The target was a STAS/SEC14 domain-containing protein from Myxococcota. Its binding site was a largely hydrophobic helical surface, bordered by strands, loops and some charged residues.

Target sequence: MSECIFKWVKKDDLMVGVNTAGPIDDKTWAAFMEDFTAGDFSYYIGGTLGILEVSPVQRRQAAVALREHSMGLVVITDDVLVRGVVTAVSWLGAKVRSFAWKDFDRAMDHINIVDRKQEVTEILDRLRAECLAELEAQREERRRSLHG

Starting nanobody (VHH): QVQLQESGGGLVQAGGSLRLSCAASGRTSSIVVVGWFRKAPGKEREFVAAIVLGSGTTYYADSVKGRFAFSRDNAKNTVYLQMNSLKPEDTAVYYCVAVAATDDDYTLIGYKKYWGQGTQVTVSS

No binding measurements enter this account: every structure and outcome was computed. Numbering runs sequentially along each chain, without an antibody scheme, and "position" always refers to the binder. Each mutant was built from and compared with the best design so far, called the reference.

## Mutant 1

S to R at position 55, D to G at 105 and L to P at 108 together appeared highly detrimental to predicted binding. In the reference, CDR2's S55 lay against target W91, while in CDR3, D105 formed a salt bridge with target R59 and L108 met target V75, V86 and V96. The mutant could not be placed reliably, and no single replacement could be blamed.

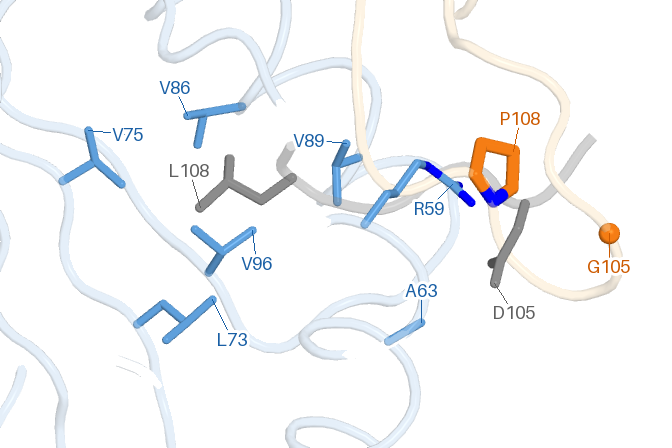
L to P at 108 and D to G at 105, overlaid on the earlier pose near target R59, V75, V86 and V96, with old side chains gray, new ones orange and target residues blue. Only one of the repeated predictions is pictured each time, with dashes for its possible hydrogen bonds; the description keeps to bonds found in a majority of the models.

## Mutant 2

With S to L at position 55, Y to D at 106 and T to S at 107, the binder was expected to grip far more loosely. Binder Y106 had rested on target L92, whereas T107 only grazed the surface. No dependable pose emerged. A carboxylate may have been unwelcome beside leucine, but that replacement was not isolated.

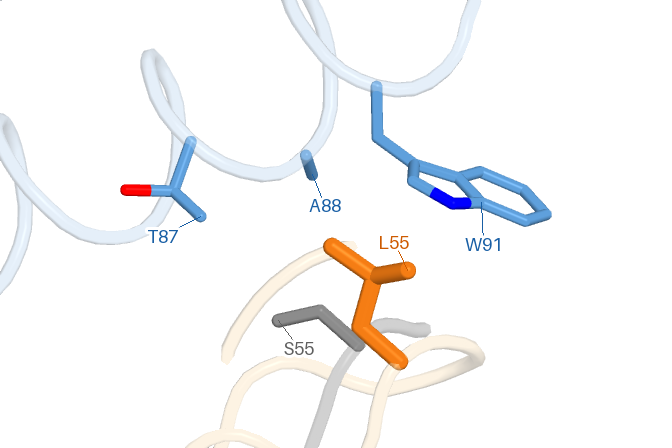
S to L at 55, with target T87, A88 and W91.

## Mutant 3

For Y to P at position 106, the prediction was essentially no effect. Proline kept the contact with target L92, and binder L108 gained one with target L73. A small nonpolar ring apparently served as well as the aromatic one. The reference stayed.

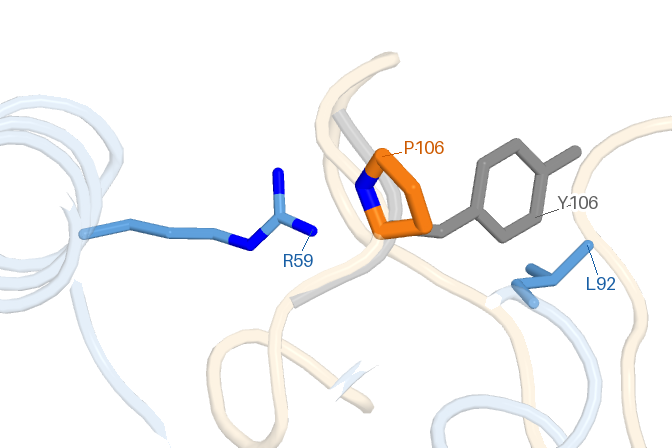
Y to P at 106, with target R59 and L92.

## Mutant 4

T to V at position 102, D to E at 105 and I to L at 109 seemed, in the model, to leave complex formation unaffected. Binder residue 102 still brushed target R59. Glutamate kept the backbone hydrogen bond to that arginine but moved its salt bridge to target R67. Leucine retained target W29 and V54, losing A62. These conservative replacements were not adopted here.

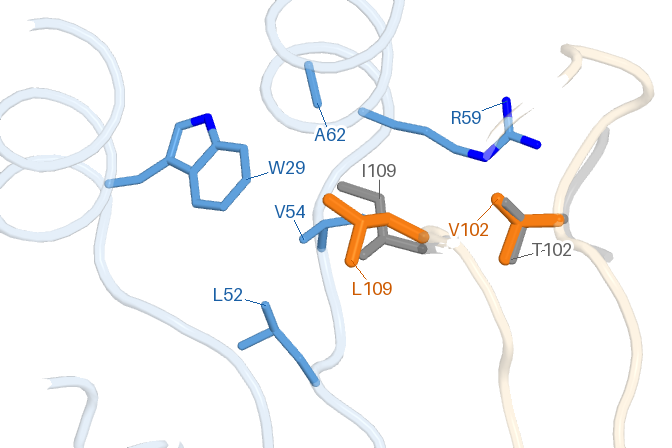
I to L at 109 and T to V at 102, with target W29, V54, R59 and A62.

## Mutant 5

Engineered into the reference, T to P at position 102, I to G at 109 and Y to T at 111 loosened predicted binding. Binder I109 had lain against target W29, V54 and A62, and binder Y111 against target V85 and V89. The pose changed, and none of the new residues held a steady contact, plausibly because so much hydrophobic bulk was gone.

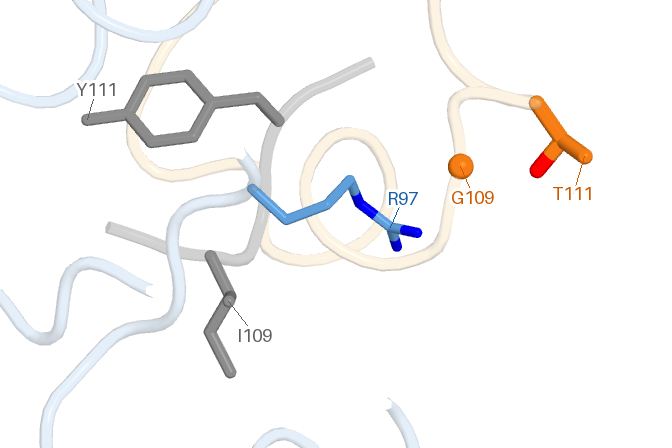
I to G at 109 and Y to T at 111, with the old binder overlaid on the new pose and target R97 drawn.

## Mutant 6

S to L at position 55, alone, was flagged as a possible loss of predicted affinity. Leucine kept target W91 and added T87, while binder L108 reached target L73. The added contacts did not explain the decline; perhaps this part of CDR2 suited a small polar residue better.

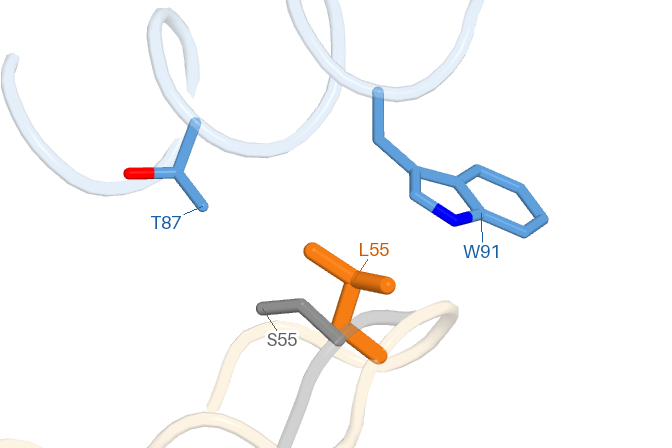
S to L at 55, with target T87 and W91.

## Mutant 7

V to R at position 52 appeared severely detrimental to modelled binding. This CDR2 valine had fitted against target G84, T87 and A88, and the mutant had no trustworthy pose. Such small target residues let a partner approach the helix closely, probably leaving no room for a long, charged side chain.

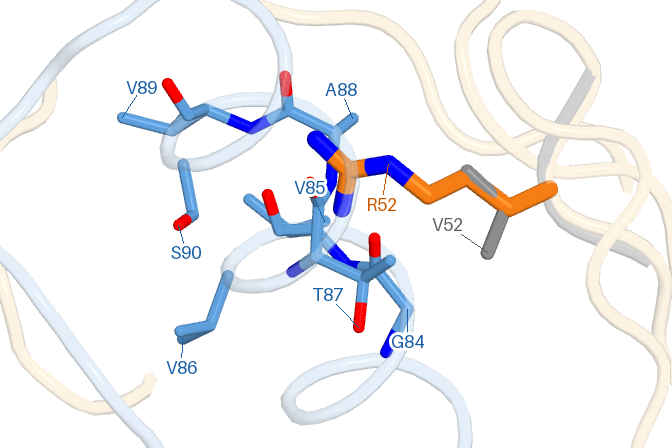
V to R at 52, overlaid on the earlier pose near target G84, T87 and A88.

## Mutant 8

Once V to W at position 33 was made, the predicted grip was much looser. The CDR1 valine had covered target G84 and V85; with tryptophan, the binding arrangement became uncertain. The large ring was likely too bulky for this close fit, despite being hydrophobic.

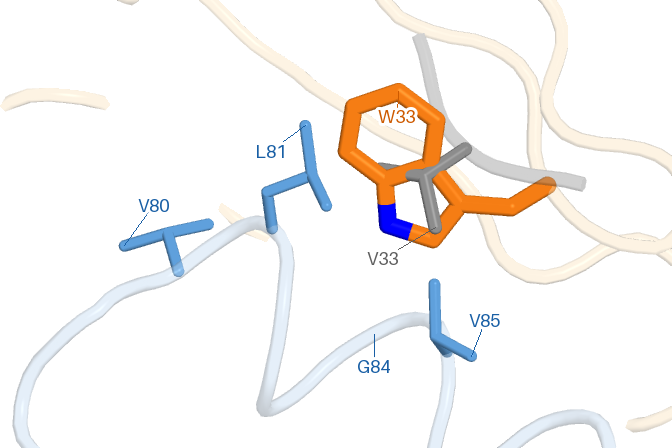
V to W at 33, with target L81, G84 and V85.

## Mutant 9

K to R at position 113 was computed to be favorable. Like lysine, this CDR3 arginine lay along target I51 and L81, but it also formed a salt bridge with target D79. Its longer reach and broad guanidinium group probably made that pairing easier. This mutant became the reference.

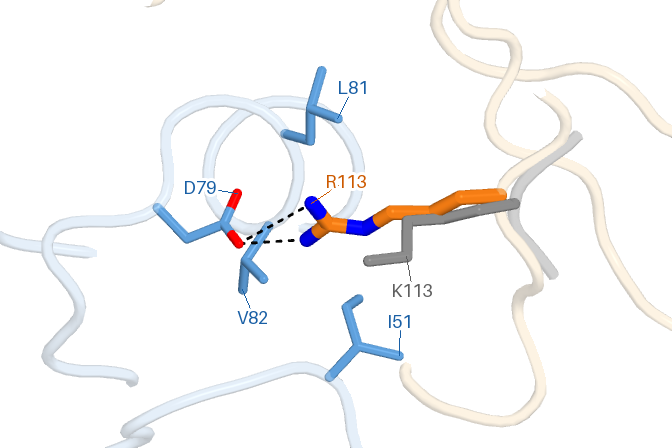
K to R at 113, with target I51, D79 and L81.

## Mutant 10

Relative to the new reference, R to Y at position 113 was predicted to disfavor complex formation. Tyrosine preserved the contacts with target I51 and L81 but not the salt bridge to D79, and binder I109 lost a backbone hydrogen bond to target R59. Together with the lysine result, this suggested that the salt bridge mattered beyond nonpolar contact alone.

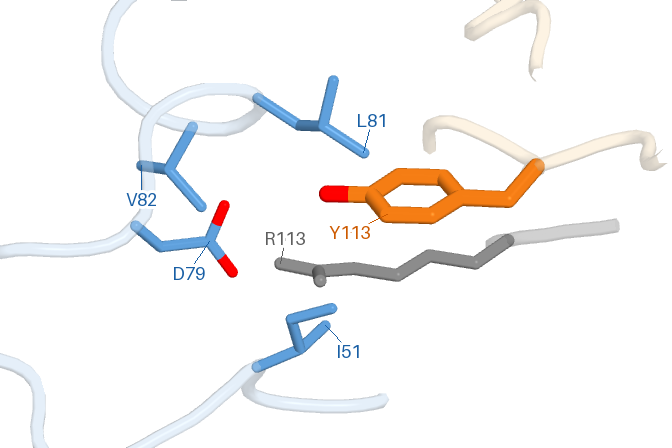
R to Y at 113, with target I51, D79 and L81.

## Mutant 11

S to T at position 55 roughly preserved computed binding. Threonine touched target W91 as serine had, and binder I109 gained side contact with target R59. Unlike leucine, threonine stayed small and kept a hydroxyl, which may explain the tolerance. Serine was retained.

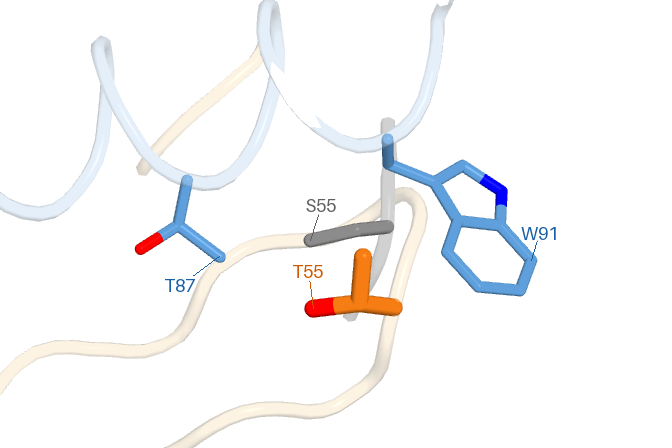
S to T at 55, with target T87 and W91.

## Mutant 12

D to S at position 103, T to S at 107 and G to S at 110 together signalled a possible drop in modelled affinity. Binder D103 had formed salt bridges with target R59 and R60; serine made no lasting contact. Binder residue 107 lost its hydrogen bond to target R59 and its contact with A63, while residue 110 now met target E53. Binder I109 also lost its hold on target R59 and A62. Removing the charge was a plausible cause, though not an isolated one.

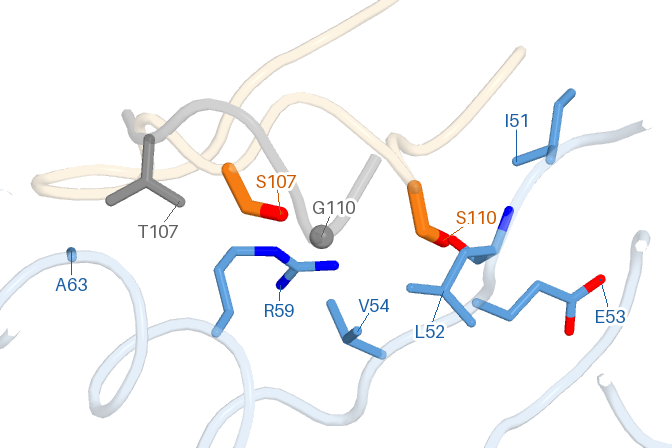
G to S at 110 and T to S at 107, with target E53, R59 and A63.

## Mutant 13

T to P at position 57 appeared strongly detrimental to predicted binding. Yet proline kept threonine's contact with target T87 and added W91, so the contacts offered no explanation. Proline lacks an amide hydrogen and restricts the backbone, which may have strained CDR2.

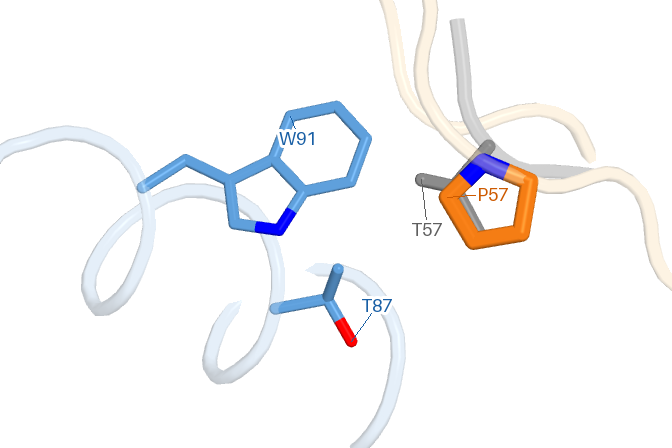
T to P at 57, with target T87 and W91.

## Mutant 14

After I to P at position 109, the binder was expected to grip more tightly. Proline gave up target W29, V54 and A62 and the backbone hydrogen bond to R59, only skimming R59 and V89. Binder L108 lost target V86 and V96, and binder R113 lost target I51. In exchange, binder Y106 met target R67, and binder T107 touched target L66 and hydrogen-bonded to R67. The gain may have come from this rearrangement of CDR3. The mutant became the reference.

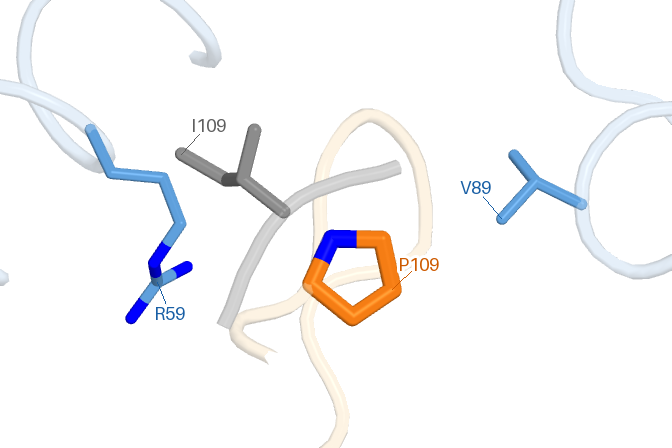
I to P at 109, with the old binder overlaid on the new pose near target R59 and V89.

## Mutant 15

S to T at position 55, in this new background, had no appreciable predicted effect. Either residue rested against target W91, again suggesting that an extra methyl group mattered little. Serine remained.

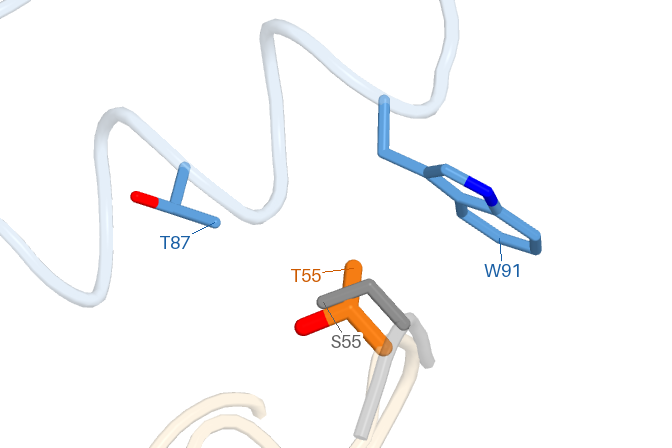
S to T at 55, with target T87 and W91.

## Mutant 16

L to Y at position 108 seemed to disfavor the modelled complex. Tyrosine kept the backbone hydrogen bond to target R59 but traded leucine's contacts with R59 and A63 for A62. Binder D105 and Y106 lost target R67, and binder T107 lost target A63. The larger ring may have displaced the neighboring stretch of loop.

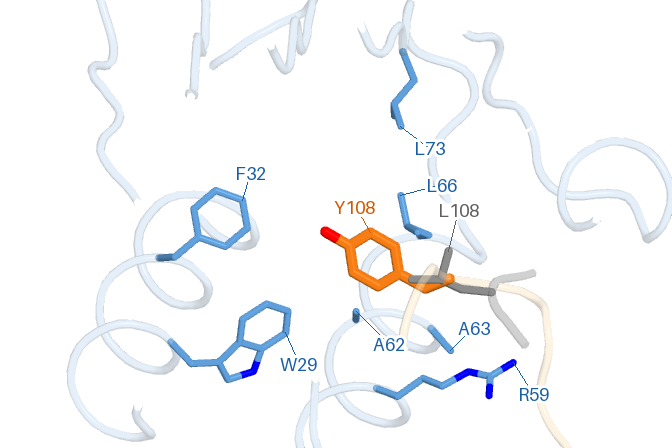
L to Y at 108, with target R59, A62 and A63.

## Mutant 17

Introducing V to A at position 99, Y to D at 106 and Y to F at 111 greatly loosened predicted binding. The pose changed: binder residue 99 moved from target L81 and V85 to W91, residue 106 left target R67, and residue 111 moved from target V85 to R83 and T87. Aspartate at 106 had now appeared in two large setbacks, but never alone.

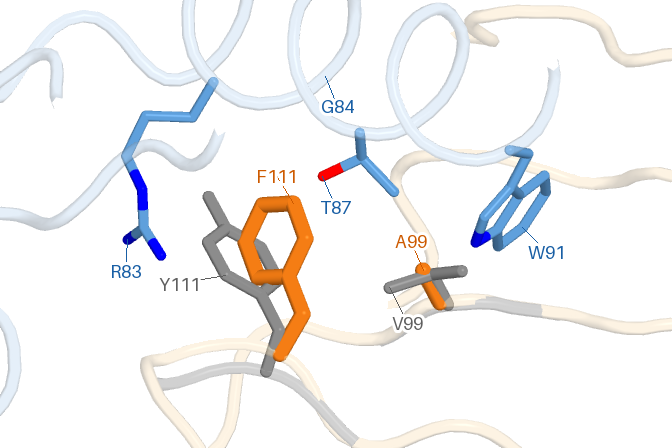
Y to F at 111 and V to A at 99, with the old binder overlaid on the new pose near target R83, T87 and W91.

## Mutant 18

T to V at position 102, D to E at 105 and P to L at 109 were flagged as a possible gain in predicted affinity. Valine met target R59, where threonine had made no steady contact, and the salt bridge from position 105 moved from target R67 to R60. Leucine recovered target W29 and V54, and binder L108 gained target V86 and V89, while binder Y106 and T107 released target R67. Renewed hydrophobic contact may have helped. The same residues had been neutral in mutant 4, before position 113 held arginine, so their value seemed to depend on context. This mutant was kept.

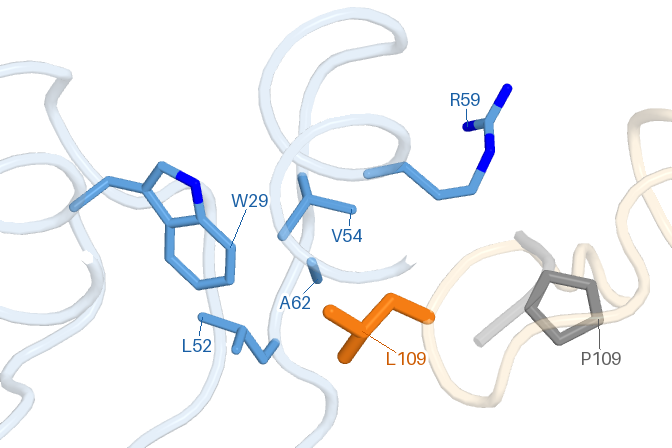
P to L at 109, with the old binder overlaid on the new pose near target W29, V54 and R59.

## What the target wanted

Mutant 18 was the best design overall, predicted to bind far better than the start and with a confidently modelled interface. It differed by T to V at position 102, D to E at 105, I to L at 109 and K to R at 113.

Final sequence: QVQLQESGGGLVQAGGSLRLSCAASGRTSSIVVVGWFRKAPGKEREFVAAIVLGSGTTYYADSVKGRFAFSRDNAKNTVYLQMNSLKPEDTAVYYCVAVAAVDDEYTLLGYKRYWGQGTQVTVSS

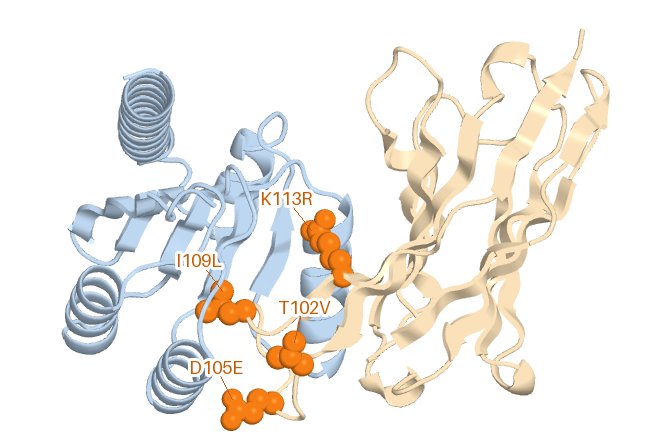
The final complex, with the target pale blue, the binder pale orange and side chains differing from the start as orange spheres.

The predictions favored hydrophobic coverage of the target helix from V80 to L92. Compact valines at positions 33 and 52 fitted around target G84, while binder F37, F47, Y59, V97, V99 and Y111 covered the helix nearby. Leucine suited position 108. At 109, leucine reached target W29 and V54, although proline supported another loop arrangement.

Around this core, the favored design paired charges: binder R113 with target D79, and binder D103 and E105 with target R59 and R60. Of these, only the arginine's benefit was isolated. Position 55 accepted serine or threonine, and 106 tyrosine or proline.

The predictions argued against tryptophan at position 33, arginine at 52, leucine at 55, proline at 57 and tyrosine at 108 or 113. Less directly, they discouraged aspartate at 106 and stripping CDR3 of its acidic or hydrophobic side chains.